Designing a minibinder against sporulation initiation phosphotransferase F

A methionine on the face of a helix marks this site on sporulation initiation phosphotransferase F, a protein from Alphaproteobacteria. Aliphatic side chains surround it, with charged residues and loops nearby. The binder is a helical miniprotein of 77 residues. All structures and effects on binding described here are computed, and none is measured.

Target sequence: MKAGAHLLLVEDEPVAAKMLSRILSLEGFRVSTAPDGVAALEQLADESPDALITDLKMPRGGGGDLVRDARALHADLPIVVITGYFTSDVERELKELGVATILLKPVALSDLIDAIKNALPPAGD

Starting binder sequence: SKEVEELKKLLENKDMKELGKLFKKYIKEGDEGKEIIFEFLRQLPDEDLEEIFESLDDPEIMVIFFQIYYNVRKERR

Here is the predicted structure of the unmutated complex.
Amino acid sequence: MKAGAHLLLVEDEPVAAKMLSRILSLEGFRVSTAPDGVAALEQLADESPDALITDLKMPRGGGGDLVRDARALHADLPIVVITGYFTSDVERELKELGVATILLKPVALSDLIDAIKNALPPAGD
Amino acid sequence: SKEVEELKKLLENKDMKELGKLFKKYIKEGDEGKEIIFEFLRQLPDEDLEEIFESLDDPEIMVIFFQIYYNVRKERR
């Protein structure tokens, strides 16, 4: 594994962002956070993380639009989506955009960590 | 519950060592013990939850916090 694969976590709730960042850091990841899709895209324009983790239900422009725009910026970026519910149209769009995993709530934490690890390339060293 | 009130008193006193010991005891009791922890945590303000989470990094506690934020509290917001 790259020393501290870099994750961009898009989470609009600050306490949730801090908690999940802590959990992922304990798993060995380096975590950057963004509170919404606009902030996330600004970071993605500057550099590519090793994976993007986002929730579709964000009130200030999130989810599906973020995934589309992130894919436009980074053709091969692994994207993990966490969501409560979505329509078949949204599911189809996410699959067409090559989302690595869609996790439906309720989500086991182990399943989230596994999805992230499976989306990342194998350790190079 | 009586167990939840004991946990609240330990938090008020910032006795994080004893709080952690009770969490470990309740986790060993299985689902019933985990429900006590969940009941205690879900009623706390975010500042207290953050403090507890930073002082306790037990995998079972992480599951409970994830449940609160991604599977319960965040859905209700």

The starting binder meets the target through its fourth and fifth helices, with its Phe53, Phe65 and Tyr69 gathered around the target's Met19. Each candidate mutates the running best, initially this starting design, and is compared with it.

1. The Glu54Tyr variant is predicted to be an impaired binder and is set aside. Glu54, in the binder's helix 4, only grazes the target's Arg22. Tyrosine adds bulk and removes a negative charge near that arginine. The complex can no longer be modelled reliably, so the cause remains uncertain.

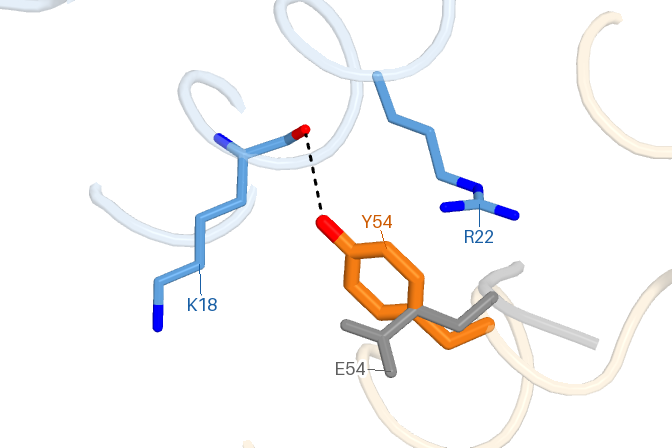
Glu54Tyr beside the target's Lys18 and Arg22, with the old side chain in gray, the new one in orange and target residues in blue. Each close-up shows one of several predicted models, with close polar atoms joined by dashes; the text goes by what most predictions agree on, which may be fewer bonds.

2. The predicted effect of Phe53Asn on affinity is detrimental, and the mutation is dropped. The phenylalanine reaches from helix 4 to the target's Met19, Arg22 and Ile23. No dependable binding arrangement emerges with asparagine, whose small, polar amide is probably a poor cover for this largely nonpolar patch.

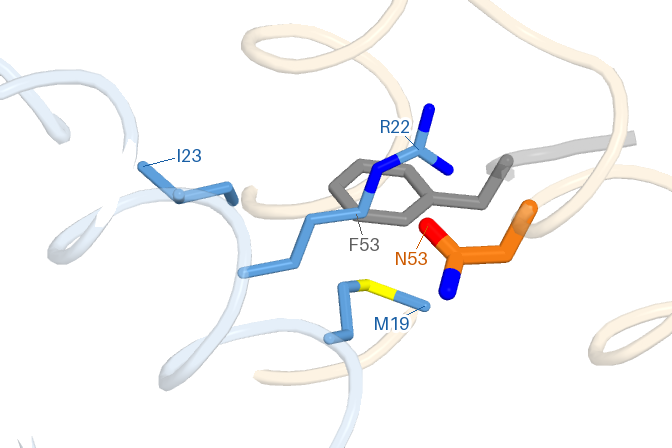
Phe53Asn with the target's Met19, Arg22 and Ile23.

3. With Asp46Pro + Phe53Thr in place, the target is expected to be engaged worse than by the running best, which stands. Asp46, in helix 4, rests against the target's Val15, close to the like charge of Glu13. Proline removes that repulsion but may disturb the helix, while threonine gives up the ring at position 53. The binder's placement becomes uncertain, and the two effects cannot be separated.

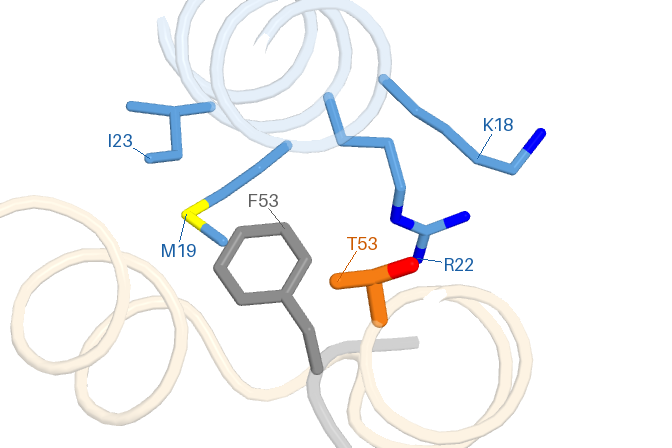
Phe53Thr with the target's Lys18, Met19, Arg22 and Ile23.

4. Glu50Pro gives an impaired binder in the prediction and is not kept. Glu50 lies along the target's Lys18 and forms a salt bridge with it. Proline has no charge and lacks the backbone NH needed within helix 4. Either change could explain why no reliable complex is found.

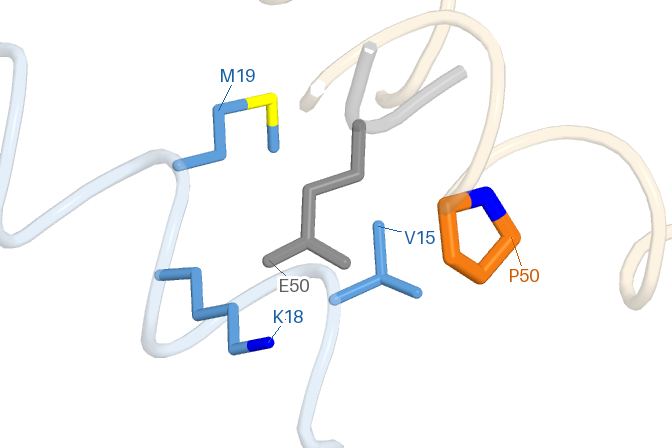
Glu50Pro with the target's Val15, Lys18 and Met19.

5. For Arg77Phe, the computed effect on affinity is detrimental, so arginine stays. This last residue of the binder brushes the target's Glu13, whereas phenylalanine finds no lasting partner. Elsewhere, the binder's Tyr69 gains a hydrogen bond to Glu13, but its Tyr70 leaves the target's Leu20 and its Lys74 loses a salt bridge to Asp12. A positive charge may suit this acidic edge better than a ring.

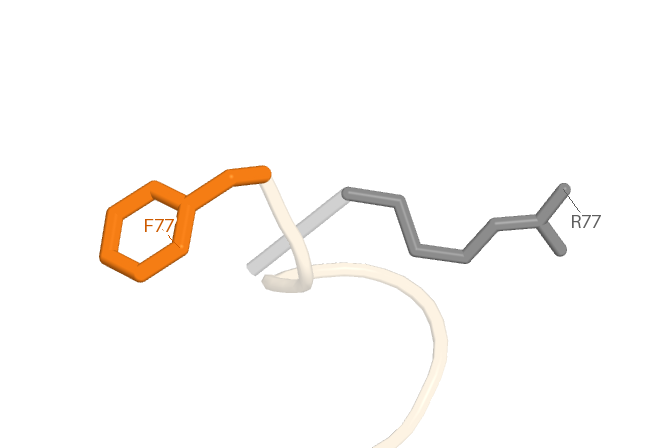
Arg77Phe, with the old binder laid onto the new pose and no target residue near enough to be drawn.

6. With Arg73Leu, the modelled binder engages the target better than the running best does, and it takes over that role. Neither side chain at this helix 5 position makes steady contact with the target. Hydrogen bonds appear elsewhere, from the binder's Gln67 to the target's Leu109 backbone, from Tyr69 to Glu13, and from Tyr70 to Asp55. The same Leu20 contact and Asp12 salt bridge disappear as in candidate 5, so those losses alone decide little. The benefit seems indirect, perhaps through the seating of helix 5.

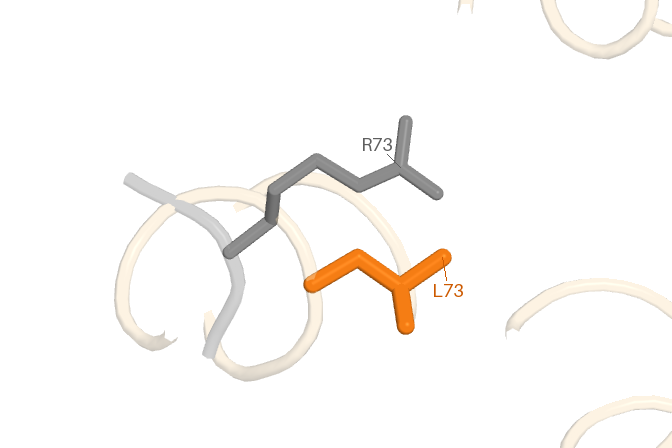
Arg73Leu, with no target residue near enough to be drawn.

7. The Tyr69Arg variant is predicted to be a severely impaired binder and is discarded. From helix 5, Tyr69 covers the target's Glu13, Val15, Ala16 and Met19 and hydrogen-bonds to Glu13. Arginine could in principle pair with that glutamate, yet it yields no trustworthy model of the complex. A flexible, charged chain probably cannot replace the ring over the nonpolar residues.

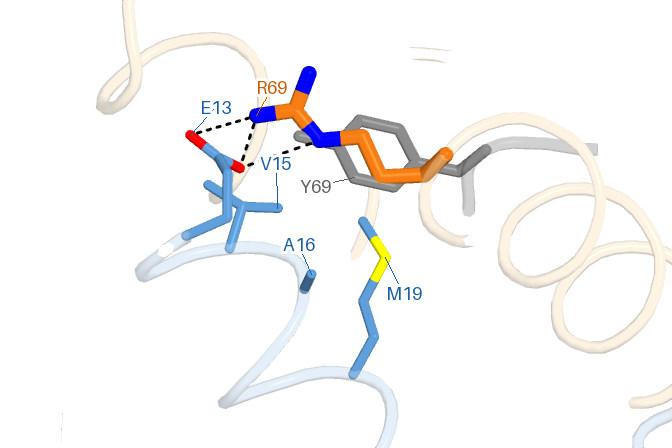
Tyr69Arg with the target's Glu13, Val15, Ala16 and Met19.

8. The expected effect of Pro59Tyr on affinity is beneficial, and this candidate becomes the running best. Proline, early in helix 5, has no stable contact with the target. Tyrosine reaches the target's Ile23, Leu26 and Glu27 and hydrogen-bonds to Glu27, although the binder's Tyr70 slips off Ala16. A ring with a polar tip plausibly suits a nonpolar patch that ends in a carboxylate.

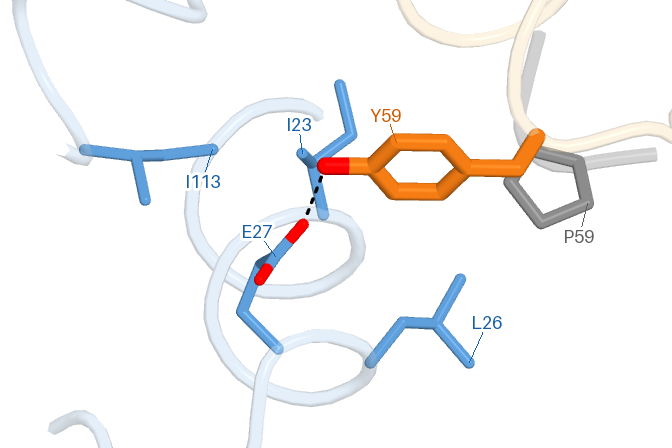
Pro59Tyr with the target's Ile23, Leu26, Glu27 and Ile113.

9. With Asn71Gln + Lys74Glu in place, the target is predicted to be engaged about as well as by the running best, which is retained. Both positions lie in helix 5. Asn71 touches the target's Pro106 and hydrogen-bonds to the Val107 backbone, and glutamine keeps neither contact. Lys74 forms a salt bridge with the target's Glu11 but sits near the like-charged Lys105, while Glu74 pairs with Lys105 instead. The binder's Tyr69 also trades its hydrogen bond to Glu13 for one to the Ala16 backbone. The gains and losses may cancel.

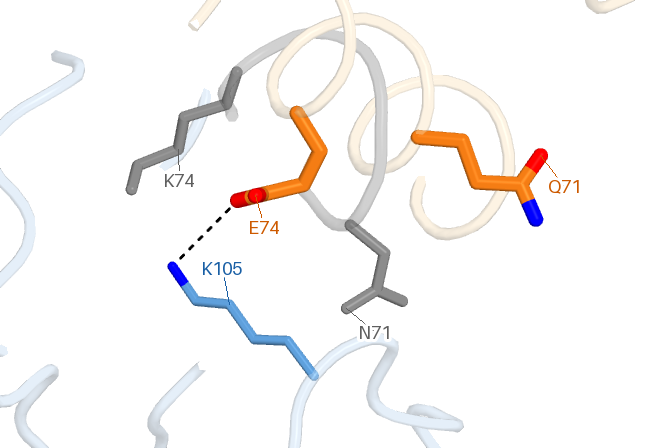
Lys74Glu and Asn71Gln near the target's Lys105, with the old binder laid onto the new pose.

10. Tyr69Trp gives a greatly impaired binder by prediction and is rejected. Tryptophan still covers the target's Glu13, Val15, Ala16 and Met19, but the hydrogen bond to Glu13 is gone, and the binder's Met62 leaves Ile23. Candidate 9 loses both of these without penalty, so the contacts do not explain so large a drop. The bigger ring may simply fit less well.

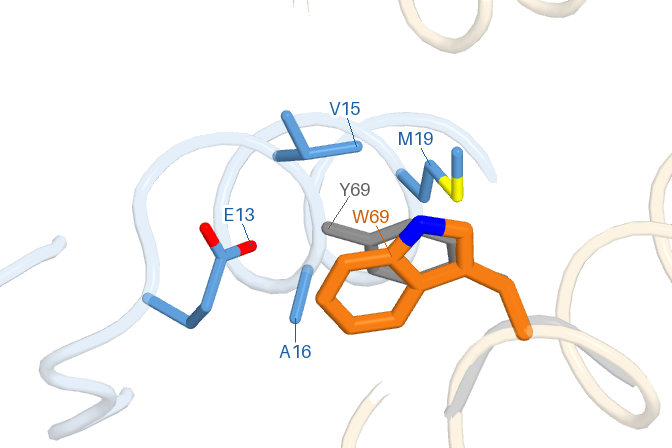
Tyr69Trp with the target's Glu13, Val15, Ala16 and Met19.

11. The modelled effect of Phe53Leu + Leu56Ala on affinity is detrimental, and neither mutation is kept. Leucine at 53 holds the target's Met19 but lets go of Arg22 and Ile23. In the following loop, Ala56 preserves the backbone hydrogen bond that Leu56 makes with Arg22. The binder's Tyr59 also shifts from Ile23 and Glu27 toward Leu109. Shorter reach at 53 would fit the earlier substitutions there, although Leu56Ala may contribute.

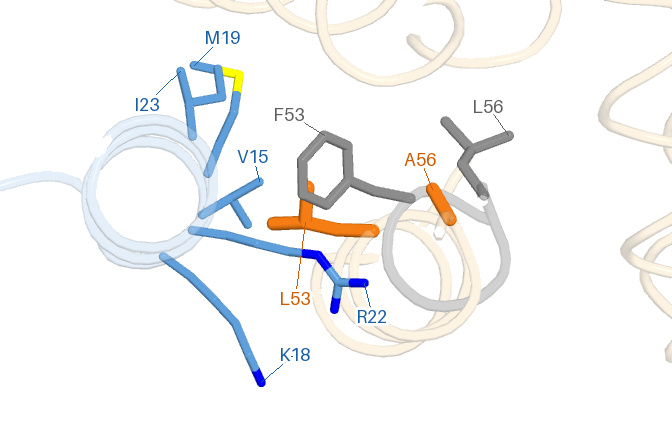
Phe53Leu and Leu56Ala with the target's Val15, Lys18, Met19, Arg22 and Ile23.

12. With Tyr69Glu, the target is expected to be engaged far worse than by the running best, so tyrosine remains. Glutamate still touches the target's Val15 and Met19, but it loses Ala16 and sets a negative charge beside Glu13 in place of a hydrogen bond. Repulsion probably adds to the cost. Since arginine and tryptophan also fare badly, the position seems to depend on tyrosine's particular size and shape.

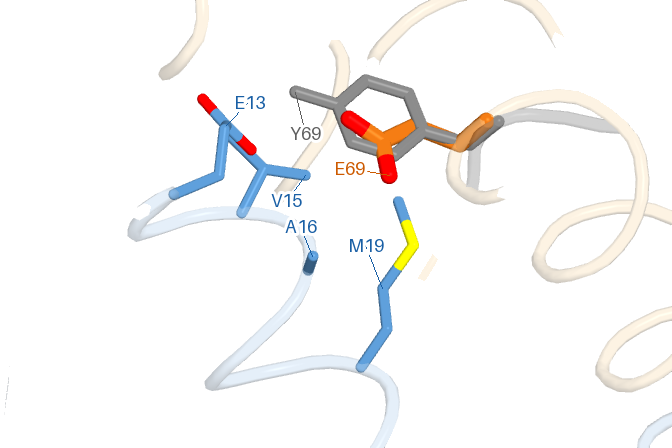
Tyr69Glu with the target's Glu13, Val15, Ala16 and Met19.

13. The Glu75Tyr variant is predicted to be an equivalent binder and is not carried forward. Near the end of helix 5, a salt bridge to the target's Lys105 becomes a hydrogen bond to the same residue. The binder's Tyr70 gains contact with Val107, while its Lys74 leaves Ala16. The lysine appears to accept either a charged or a neutral partner.

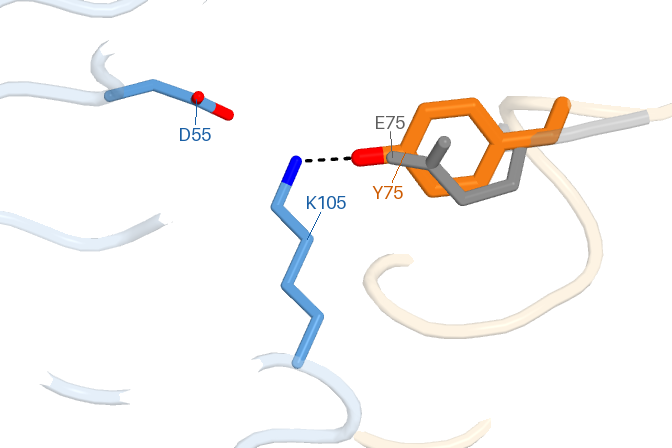
Glu75Tyr with the target's Asp55 and Lys105.

14. For Asn71Met, the predicted effect on affinity is detrimental, and asparagine is retained. Methionine gives up both the contact with the target's Pro106 and the hydrogen bond to the Val107 backbone, and the binder's Tyr69 parts from Glu13. An amide seems better suited to this exposed backbone. Candidate 9 tolerates the same losses, but its accompanying Lys74Glu may compensate.

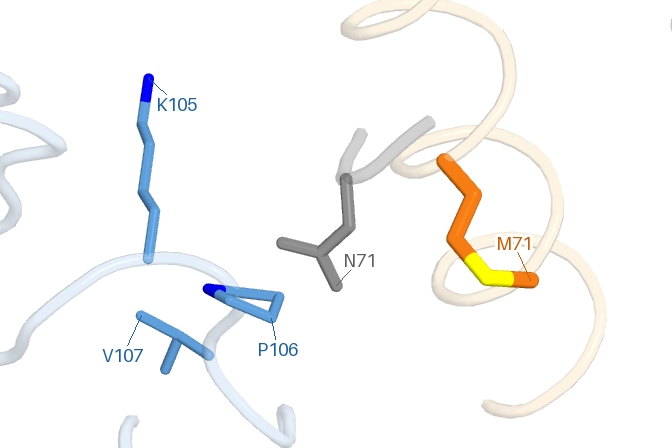
Asn71Met with the target's Lys105, Pro106 and Val107.

15. With Leu49Ala + Gln67Met in place, computed engagement of the target is worse than with the running best, and the pair is dropped. Position 49, in helix 4, only skims the target's Met19 with either side chain. Gln67, in helix 5, lies against the target's Ala108 and Leu109 and hydrogen-bonds to the Leu109 backbone, whereas methionine merely brushes Val107 and Leu109. The lost bond is a plausible cause, but shrinking Leu49 could also loosen the binder's own core.

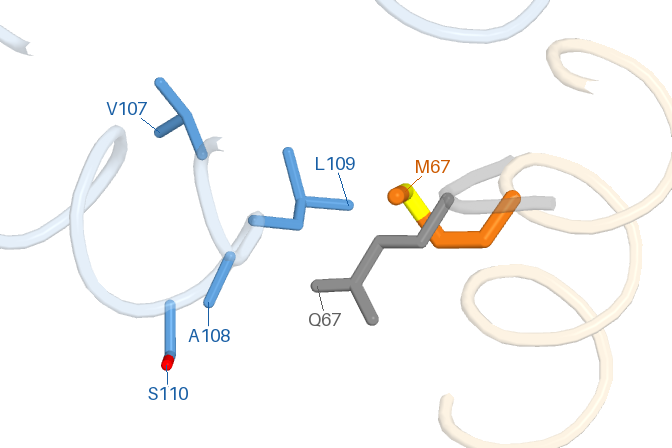
Gln67Met with the target's Val107, Ala108, Leu109 and Ser110.

16. Phe65Val is predicted to give an impaired binder and is set aside. Phe65 extends from helix 5 onto the target's Met19, and valine makes no sustained contact. The binder's Glu54 also loses its backbone hydrogen bond to Arg22. Valine is probably too short to help enclose the methionine, and its branched shape is less favorable in a helix.

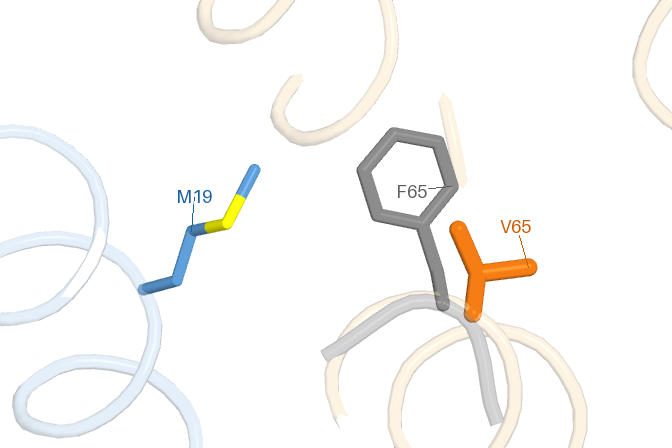
Phe65Val with the target's Met19.

17. No effect on affinity is expected from Glu54Asn, and the running best is unchanged. By this stage Glu54 makes both a salt bridge and a backbone hydrogen bond with the target's Arg22. Asparagine keeps only the hydrogen bond. The charge therefore seems dispensable, which suggests that bulk is the likelier problem with tyrosine in candidate 1, though the backgrounds differ.

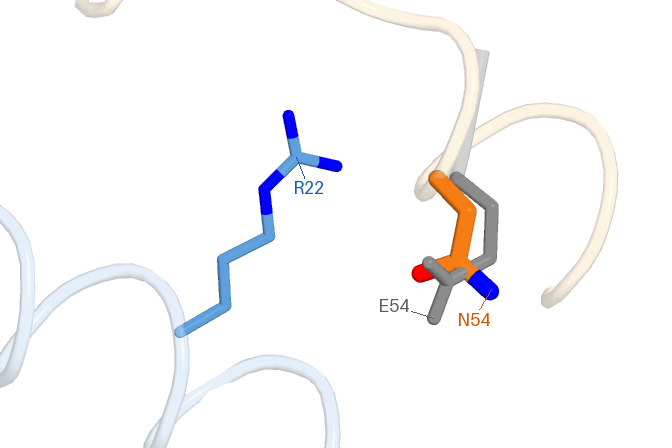
Glu54Asn with the target's Arg22.

18. With Gln67Glu + Tyr70Gln in place, the target is predicted to be engaged better than by the running best, and both helix 5 mutations are kept. Glu67 preserves the hydrogen bond to the target's Leu109 backbone while giving up close packing there. Tyr70 hydrogen-bonds to the target's Asp55 and lies against Ile82 and Lys105. Gln70 instead touches Pro106, which the binder's Asn71 releases, and hydrogen-bonds to the Val107 backbone. The binder's Phe66 gains Ala16 and its Leu73 gains Glu13, although its Arg77 approaches the like-charged Lys57. The pair may match the loop's backbone better, but neither mutation can be credited alone.

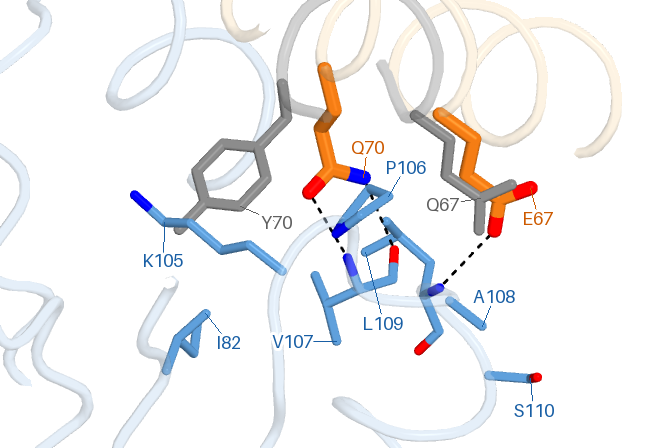
Tyr70Gln and Gln67Glu with the target's Ile82, Lys105, Pro106, Val107, Ala108, Leu109 and Ser110.

The best design overall is candidate 18, which carries Pro59Tyr + Gln67Glu + Tyr70Gln + Arg73Leu. It is predicted to bind far better than the starting design, and its interface is modelled with confidence.

Final binder sequence: SKEVEELKKLLENKDMKELGKLFKKYIKEGDEGKEIIFEFLRQLPDEDLEEIFESLDDYEIMVIFFEIYQNVLKERR

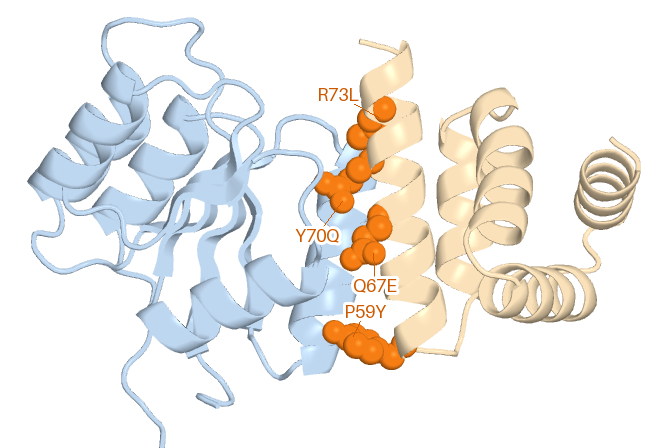
The whole final complex, with the target in pale blue, the binder in pale orange and the side chains that differ from the start as orange spheres.

For this target, the predictions favor an aromatic cover over the helix bearing Met19. That means phenylalanine at binder positions 53 and 65 and, most strictly, tyrosine at 69. Tyrosine at 59 extends the cover to the target's Ile23, Leu26 and Glu27. The binder's Phe66, never varied, spans the target's Ala16, Met19, Leu20, Ile23 and Leu109.

Around this core, the predictions favor polar side chains that hydrogen-bond to the target's backbone at Val107 and Leu109, as the binder's Gln70 and Glu67 do together. They also favor leucine over arginine at 73, and keeping Glu50 opposite the target's Lys18 and Arg77 at the acidic edge. Binder positions 54 and 75 tolerate the loss of their charge, to asparagine and tyrosine respectively. The changes they disfavor are smaller side chains at 53 or 65, charge or extra bulk at 69, tyrosine at 54, proline within helix 4, and methionine in place of the polar residues facing the target's loop.